The target is an acyl carrier protein from Comamonadaceae.

Target sequence: MSHPQLPTIQRIISESLLIPADRIALENPIAGLHNIDSLSFEMIIVAMEAESGKSIEPENLMPLKTVGDLADLLNKLKQTS

Starting antibody Fv, numbered sequentially along each chain: VH: QVQLVQSGAEVKKPGSSVKVSCKASGGTYTTIIISWVRQAPGQGLEWMGWIDIEDGVTNYAQKFQGRVIITADESSNTAYMELNSLKSEDTAVYYCAKIFPLDEEEYSYLGPDPIDIWGQGTMVTVSS VL: DIVLTQTPLSLPVSLGDQASISCRSSQSHRHLSEFTELHWYLQKPGQSPKLLIYKASDRYSGVPDRFSGSGSGTDFTLKISRVEAEDLGVYFCSQSTLFFRYTFGAGTKLELK

Computed backbone of the complex, before any changes:
């Protein structure tokens, strides 16, 4: 349904990949996003770090498959002290 | 044991397109990701892109974005690579190859899994 | 993009020699270093490439133990302890990254003197 971080994750992905934010849905596989590669994915991760004020450890990246997983990770980071 | 069998050699004119097929048989079919790699005569290997046969997810090398279309027919376990607007520089052997899953559980597209099983190659010659 | 530099490009040997092939990777990003692996392939004349070593040092199934891989970070080495005739061909290093993206070295031709 709605995700509290969807607008934020859409903006981050849109700016990093140069694709329209409204084309980005929670069910989209990260690997299938237009212009996704190692560099653009790192840009997304760095933007998420800036947004949350937290570092993202590589082991937190291993289970990610979808945009929804990115949104879940961002939400978790914002809730952590 | 998975085997990859490709369609036969093709001779094409500049400006045309080619579509190479790659049929996977044998082994386990629960998740098969087919990568495409080409090799110009006397030269090295160049990765082009891949497709997950099950769900049609694709990823392309930037050099080929917009010229290559990779598709699959899950029912026949066949992947296809179509390269458009051919030039003489596209003369090469085109290989399909299977990704070797390093995690025995469900695939993560974030893994850096290697290629292990290669098709026999398809020679595509582009001459005017 | 990642660039792989192999040395030497041609390696003449006698059968029974030890052989050593180097692969140097360009810089990798700090966040993504765990999502990058180096592999070695052999392409014999007229054949498709075959996987020899993955994850720098793991031998693929059926690969003889005279092949060993080592290295980490940016510098990697493939060694053959005693070259046999069936080992002749072109050796490629390859780096895989996130989203199953690949870069290949230019190759090292292992050939008889």
């Amino acid at each position: 349904m709605s995700h509290p971080q969807l607008p934020t994750i859409q903006r981050i992905i849109s700016e990093s990949l140069l694709i329209p934010a409204d084309r980005i849905a929670l069910e989209n596989p990260i690997a299938g996003l237009h212009n996704i590669d190692s560099l653009s994915f790192e840009m997304i991760i760095v933007a998420m770090e800036a947004e949350s004020g937290k570092s993202i450890e590589p082991e937190n990246l291993m289970p990610l498959k979808t945009v929804g997983d990115l949104a879940d990770l961002l939400n978790k980071l914002k809730q952590t002290s | 044991q998975v085997q990859l069998v490709q369609s036969g050699a093709e001779v094409k004119k500049p400006g045309s397109s080619v579509k190479v097929s790659c049929k996977a048989s044998g082994g386990t079919y629960t998740t098969i990701i087919i990568s495409w790699v080409r090799q110009a005569p006397g030269q090295g290997l160049e990765w082009m892109g891949w497709i997950d046969i099950e769900d049609g997810v694709t990823n392309y090398a930037q050099k080929f974005q917009g010229r290559v279309i990779i598709t699959a027919d899950e029912s026949s376990n066949t992947a296809y690579m179509e390269l458009n607007s051919l030039k003489s520089e596209d003369t090469a052997v085109y290989y399909c190859a299977k990704i070797f899953p390093l995690d025995e559980e469900e695939y993560s597209y974030l893994g850096p899994d290697p290629i292990d099983i290669w098709g026999q190659g398809t020679m595509v010659t582009v001459s005017s | 993009d990642i660039v792989l530099t192999q040395t030497p490009l041609s390696l003449p040997v006698s059968l029974g020699d030890q052989a050593s092939i180097s692969c140097r990777s360009s810089q990798s990003h700090r966040h993504l270093s765990e999502f990058t692996e180096l592999h070695w392939y052999l392409q014999k004349p007229g054949q498709s490439p075959k996987l020899l070593i993955y994850k720098a040092s793991d031998r693929y199934s059926g690969v003889p133990d005279r092949f060993s891989g080592s290295g980490s970070g940016t510098d990697f080495t493939l060694k053959i302890s005693r070259v046999e005739a069936e080992d002749l061909g072109v050796y490629f290093c390859s780096q895989s990254t996130l989203f199953f993206r690949y870069t290949f070295g230019a190759g090292t031709k292992l050939e008889l003197k």

All structures and outcomes here come from prediction, with no affinity measured.

The first mutant combines heavy-chain E106→D in CDR-H3 with light-chain L98→W in CDR-L3, and its estimated affinity is close to that of the starting template. The shorter aspartate loses the salt bridge to target K65. The tryptophan keeps leucine's contacts with target S38 and F41, reaches E42 and hydrogen-bonds to the S38 backbone. Gains and losses may cancel, and neither mutation is kept.

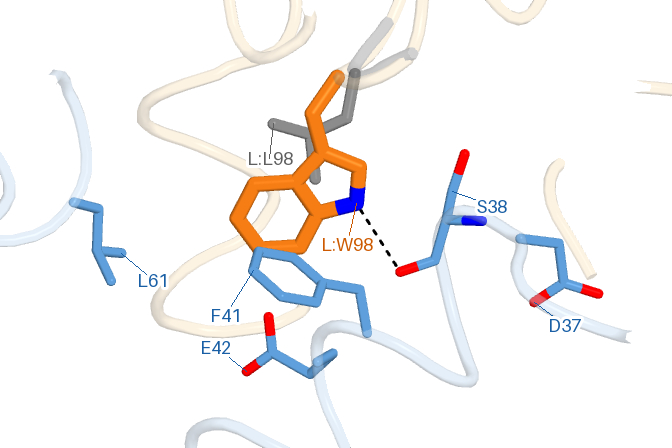
Light-chain L98→W near target S38, F41 and E42, with the old side chain gray, the new one orange and target residues blue. Each close-up shows one of several predicted models, with close polar atoms joined by dashes; the text goes by what most predictions agree on, which may be fewer bonds.

With heavy-chain L110→I, predicted binding improves. This CDR-H3 residue stays against target F41 but trades L64 for L61, while light-chain F35 picks up target P58. The β-branched side chain presumably fits this hydrophobic patch better, even though the heavy-chain E106 salt bridge disappears. This mutant becomes the template.

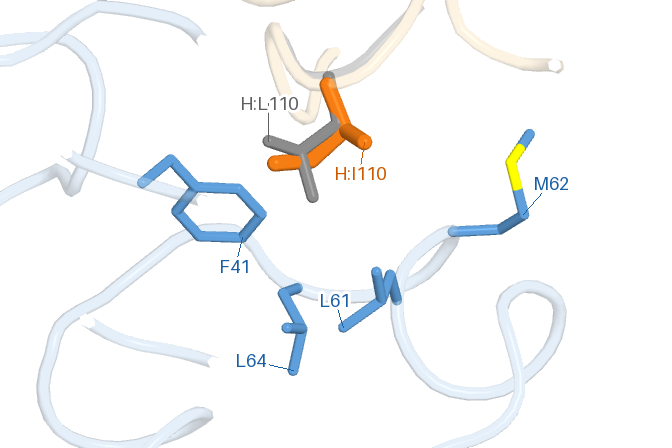
Heavy-chain L110→I among target F41, L61, M62 and L64.

The calculations indicate that light-chain E34→P, in CDR-L1, disfavors complex formation. Both residues rest on target P58, but heavy-chain I110 loses target F41 and light-chain L98 loses S38. Proline may constrain the loop and shift the fit, despite new contacts from light-chain H31 to target I45 and E49.

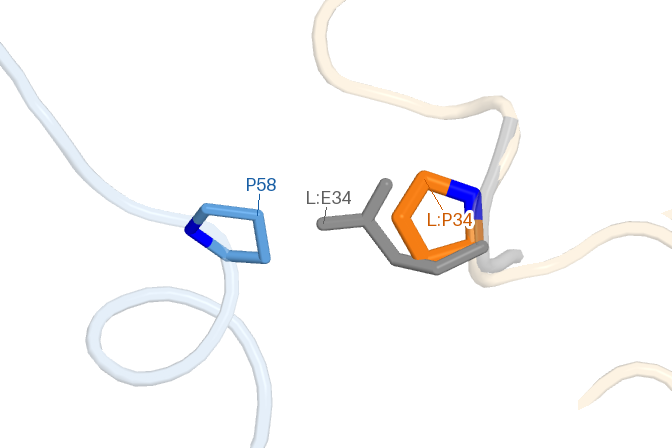
Light-chain E34→P beside target P58.

Light-chain T97→A with L98→Q seemingly gives a lower computed affinity than the template's. Alanine has no hydroxyl to hydrogen-bond with target S38. Glutamine supplies such a bond but gives up leucine's packing against S38 and F41, so lost nonpolar contact is a plausible cost.

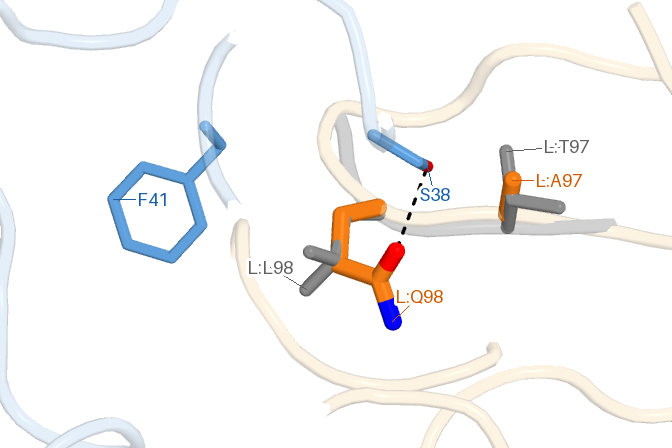
Light-chain T97→A and L98→Q near target S38 and F41.

Swap in heavy-chain N59→Q and light-chain L32→N, and the antibody is predicted to bind more weakly. In CDR-H2, glutamine preserves the hydrogen bond to the target A31 backbone, though heavy-chain framework Q65 loses target H34. In CDR-L1, asparagine leaves target F41 and E42 and only grazes P58. Either mutation could be responsible.

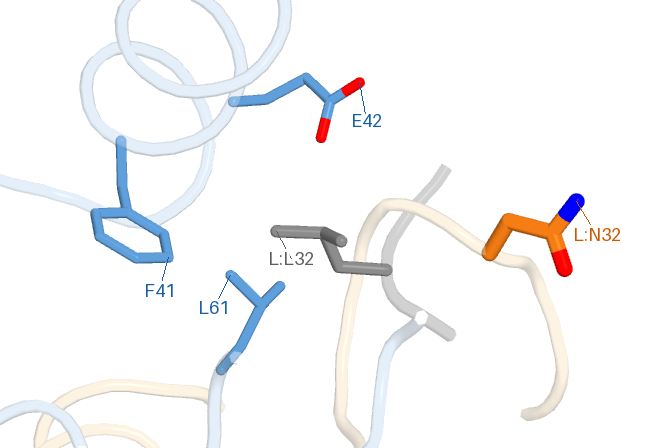
Light-chain L32→N near target F41, E42 and L61.

The light-chain L32→W mutant's affinity is also estimated to be below the template's. The indole keeps target E42 and reaches I45 and L61, but lets go of F41. As with asparagine, this suggests that leucine's fit against F41 is hard to replace.

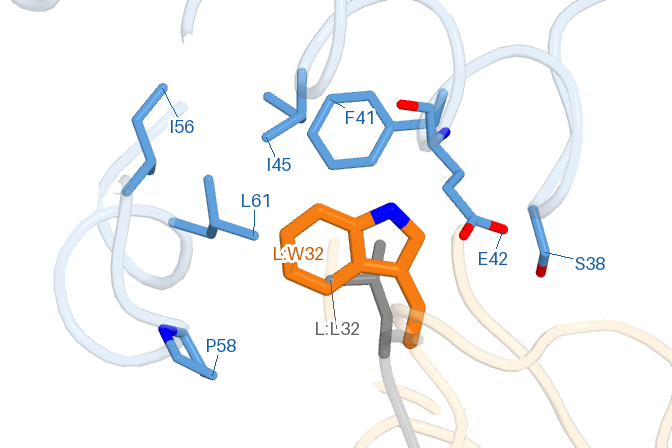
Light-chain L32→W near target F41, E42, I45 and L61.

After light-chain F99→K, modelled binding deteriorates sharply. The CDR-L3 phenylalanine nestles among target I30, A31, I36, D37 and F41, whereas the lysine mutant cannot be placed reliably on the target. Burying a charge in this largely nonpolar site would probably be costly, even with D37 nearby.

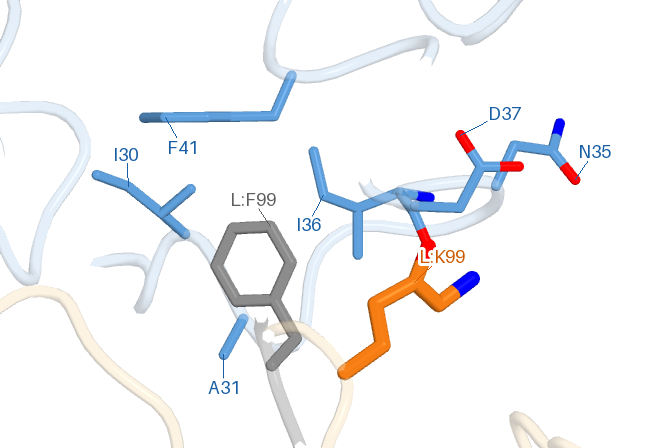
Light-chain F99→K with target I30, A31, I36, D37 and F41.

Light-chain E34→D together with R101→K is calculated to disfavor the complex. Aspartate no longer holds on to target P58, while lysine, in CDR-L3, still lies against D37 as arginine does. Both charges are conserved, so reach or shape may matter, but the two effects cannot be separated.

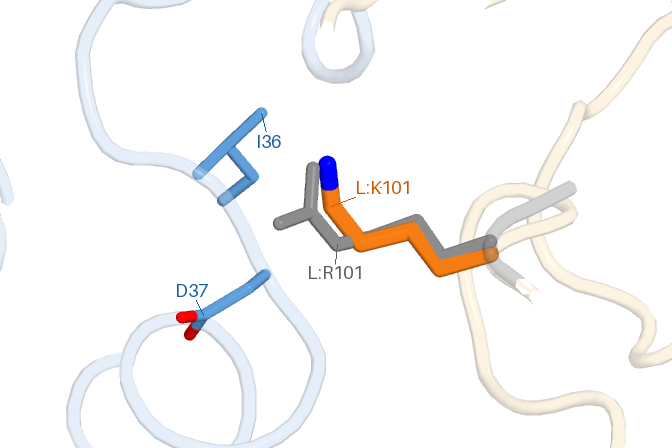
Light-chain R101→K beside target I36 and D37.

The predicted affinity of heavy-chain N59→L is far below the template's. Leucine is similar in size to asparagine but cannot hydrogen-bond to the target A31 backbone, and it only brushes A31 and I36. Heavy-chain Q65 also loses target H34. A new bond from light-chain R101 to the target I36 backbone apparently cannot compensate.

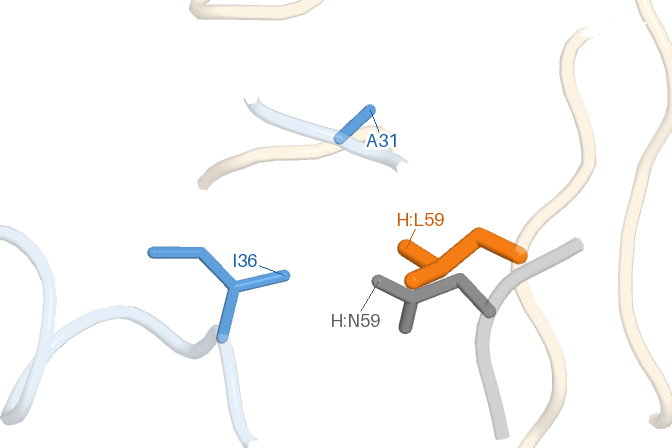
Heavy-chain N59→L beside target A31 and I36.

Put in heavy-chain N59→R and I110→V, and the expected result is a much weaker binder. No dependable model of the complex emerges, so there are no new contacts to read. Arginine may be too long for asparagine's place at target A31, and valine too short to fill the space against F41 and L61.

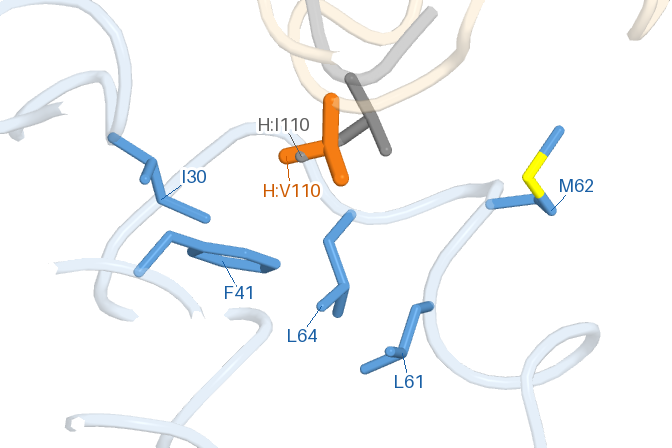
Heavy-chain I110→V among target F41, L61, M62 and L64.

For heavy-chain V57→I with light-chain F99→L, estimated affinity falls below the template's. The CDR-H2 isoleucine keeps target P29 and adds A31. Leucine retains target A31, I36 and D37 but loses I30 and F41. Despite new hydrogen bonds elsewhere, an underfilled site at position 99 seems the likelier cause, consistent with the lysine result.

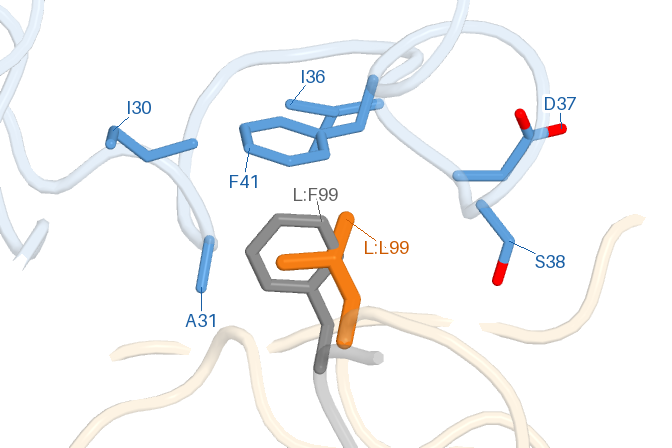
Light-chain F99→L among target I30, A31, I36, D37 and F41.

Predicted binding remains comparable after heavy-chain S108→I. The CDR-H3 serine hydrogen-bonds to the target M62 backbone and touches K65, and isoleucine replaces both with packing against M62. Nonpolar contact perhaps makes up for the lost bond, and the template stays unchanged.

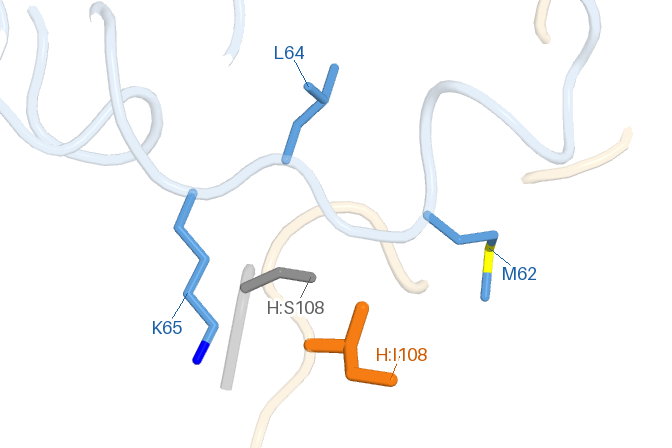
Heavy-chain S108→I near target M62, L64 and K65.

According to the calculations, light-chain L32→I with F35→Y works against complex formation. Isoleucine touches target S38 and E42 but, like the other replacements for L32, loses F41. Tyrosine keeps only L61 from the target P58, L61 and M62 surface that phenylalanine covers, where a hydroxyl may be unwelcome. Both CDR-L1 mutations could contribute.

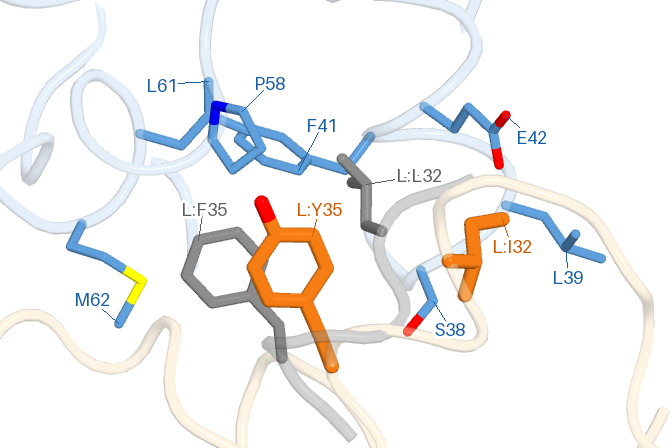
Light-chain L32→I and F35→Y near target S38, F41, E42, P58, L61 and M62.

Heavy-chain N59→F has a computed affinity much lower than the template's. The ring lies against target A31 and I36 but offers no hydrogen bond, while heavy-chain Q65 loses target H34 and light-chain R101 loses D37. Taken with the other mutants here, this suggests that position 59 needs a compact polar side chain.

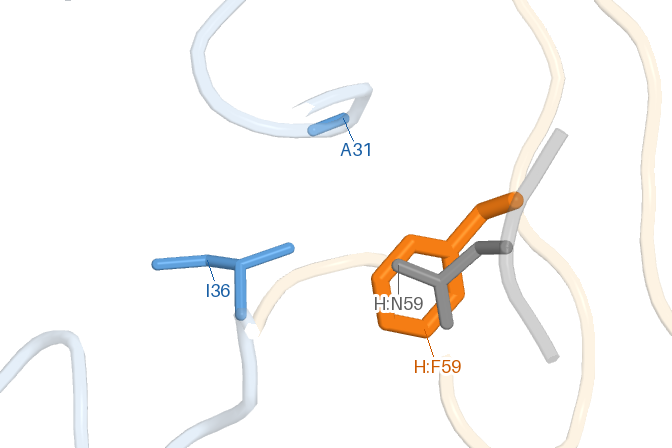
Heavy-chain N59→F beside target A31 and I36.

Introduce heavy-chain E106→Y and light-chain H31→R, and the antibody is predicted to bind more strongly. The template's glutamate has no lasting contact, whereas tyrosine settles against target P63. In CDR-L1, arginine preserves histidine's packing and backbone hydrogen bond with target E42, and adds a salt bridge to E49 and a hydrogen bond to the I56 backbone. A long cation plausibly suits this acidic helix face, though neither mutation is tested alone. Both enter the template.

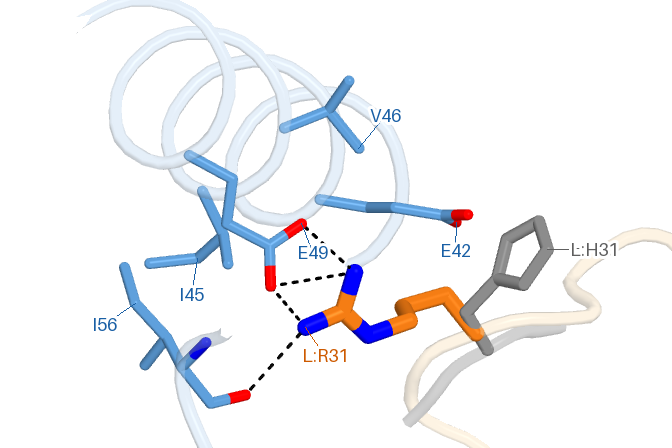
Light-chain H31→R near target E42, E49 and I56.

The mutant with heavy-chain D103→N and S108→T has a higher estimated affinity than that template. In CDR-H3, D103 only skims target M62, and asparagine makes no stable contact. Serine 108 now hydrogen-bonds to the target M62 and L64 backbones; threonine keeps the M62 bond and sits against P63, L64 and K65. Light-chain T97 and L98 also gain hydrogen bonds to target S38. Combining a hydroxyl with extra packing may help, but so may removing the charge at 103. Both mutations are kept.

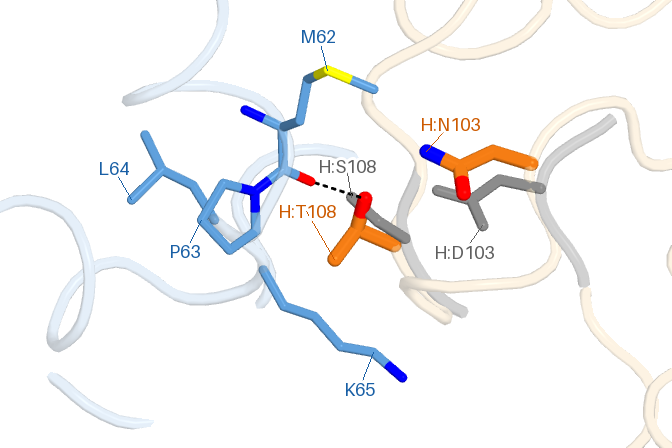
Heavy-chain D103→N and S108→T near target M62, P63, L64 and K65.

This mutant is the best of the run, carrying heavy-chain D103→N, E106→Y, S108→T and L110→I with light-chain H31→R. Its interface is modelled confidently, and its predicted binding is far better than that of the starting antibody.

Final sequence: VH: QVQLVQSGAEVKKPGSSVKVSCKASGGTYTTIIISWVRQAPGQGLEWMGWIDIEDGVTNYAQKFQGRVIITADESSNTAYMELNSLKSEDTAVYYCAKIFPLNEEYYTYIGPDPIDIWGQGTMVTVSS VL: DIVLTQTPLSLPVSLGDQASISCRSSQSHRRLSEFTELHWYLQKPGQSPKLLIYKASDRYSGVPDRFSGSGSGTDFTLKISRVEAEDLGVYFCSQSTLFFRYTFGAGTKLELK

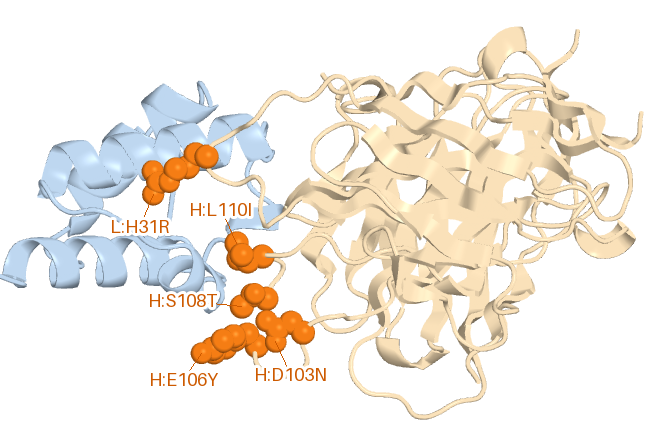
The final complex, with the target pale blue, the antibody pale orange and side chains that differ from the start as orange spheres.

The predictions favor well-fitted hydrophobic side chains around target F41: phenylalanine at light-chain 99, leucine at light-chain 32 and isoleucine at heavy-chain 110. Light-chain 98 appears to suit a nonpolar residue, and light-chain F35 covers target P58 and M62. Heavy-chain 59 is best left as asparagine, bonded to the target A31 backbone. At the edges, on evidence from paired mutations, the models favor arginine at light-chain 31 facing target E49, with tyrosine at heavy-chain 106 and threonine at heavy-chain 108 along the target's M62 to K65 stretch. They argue against charge at light-chain 99, hydrophobic or long side chains at heavy-chain 59, proline at light-chain 34, and replacements that give up contact with target F41.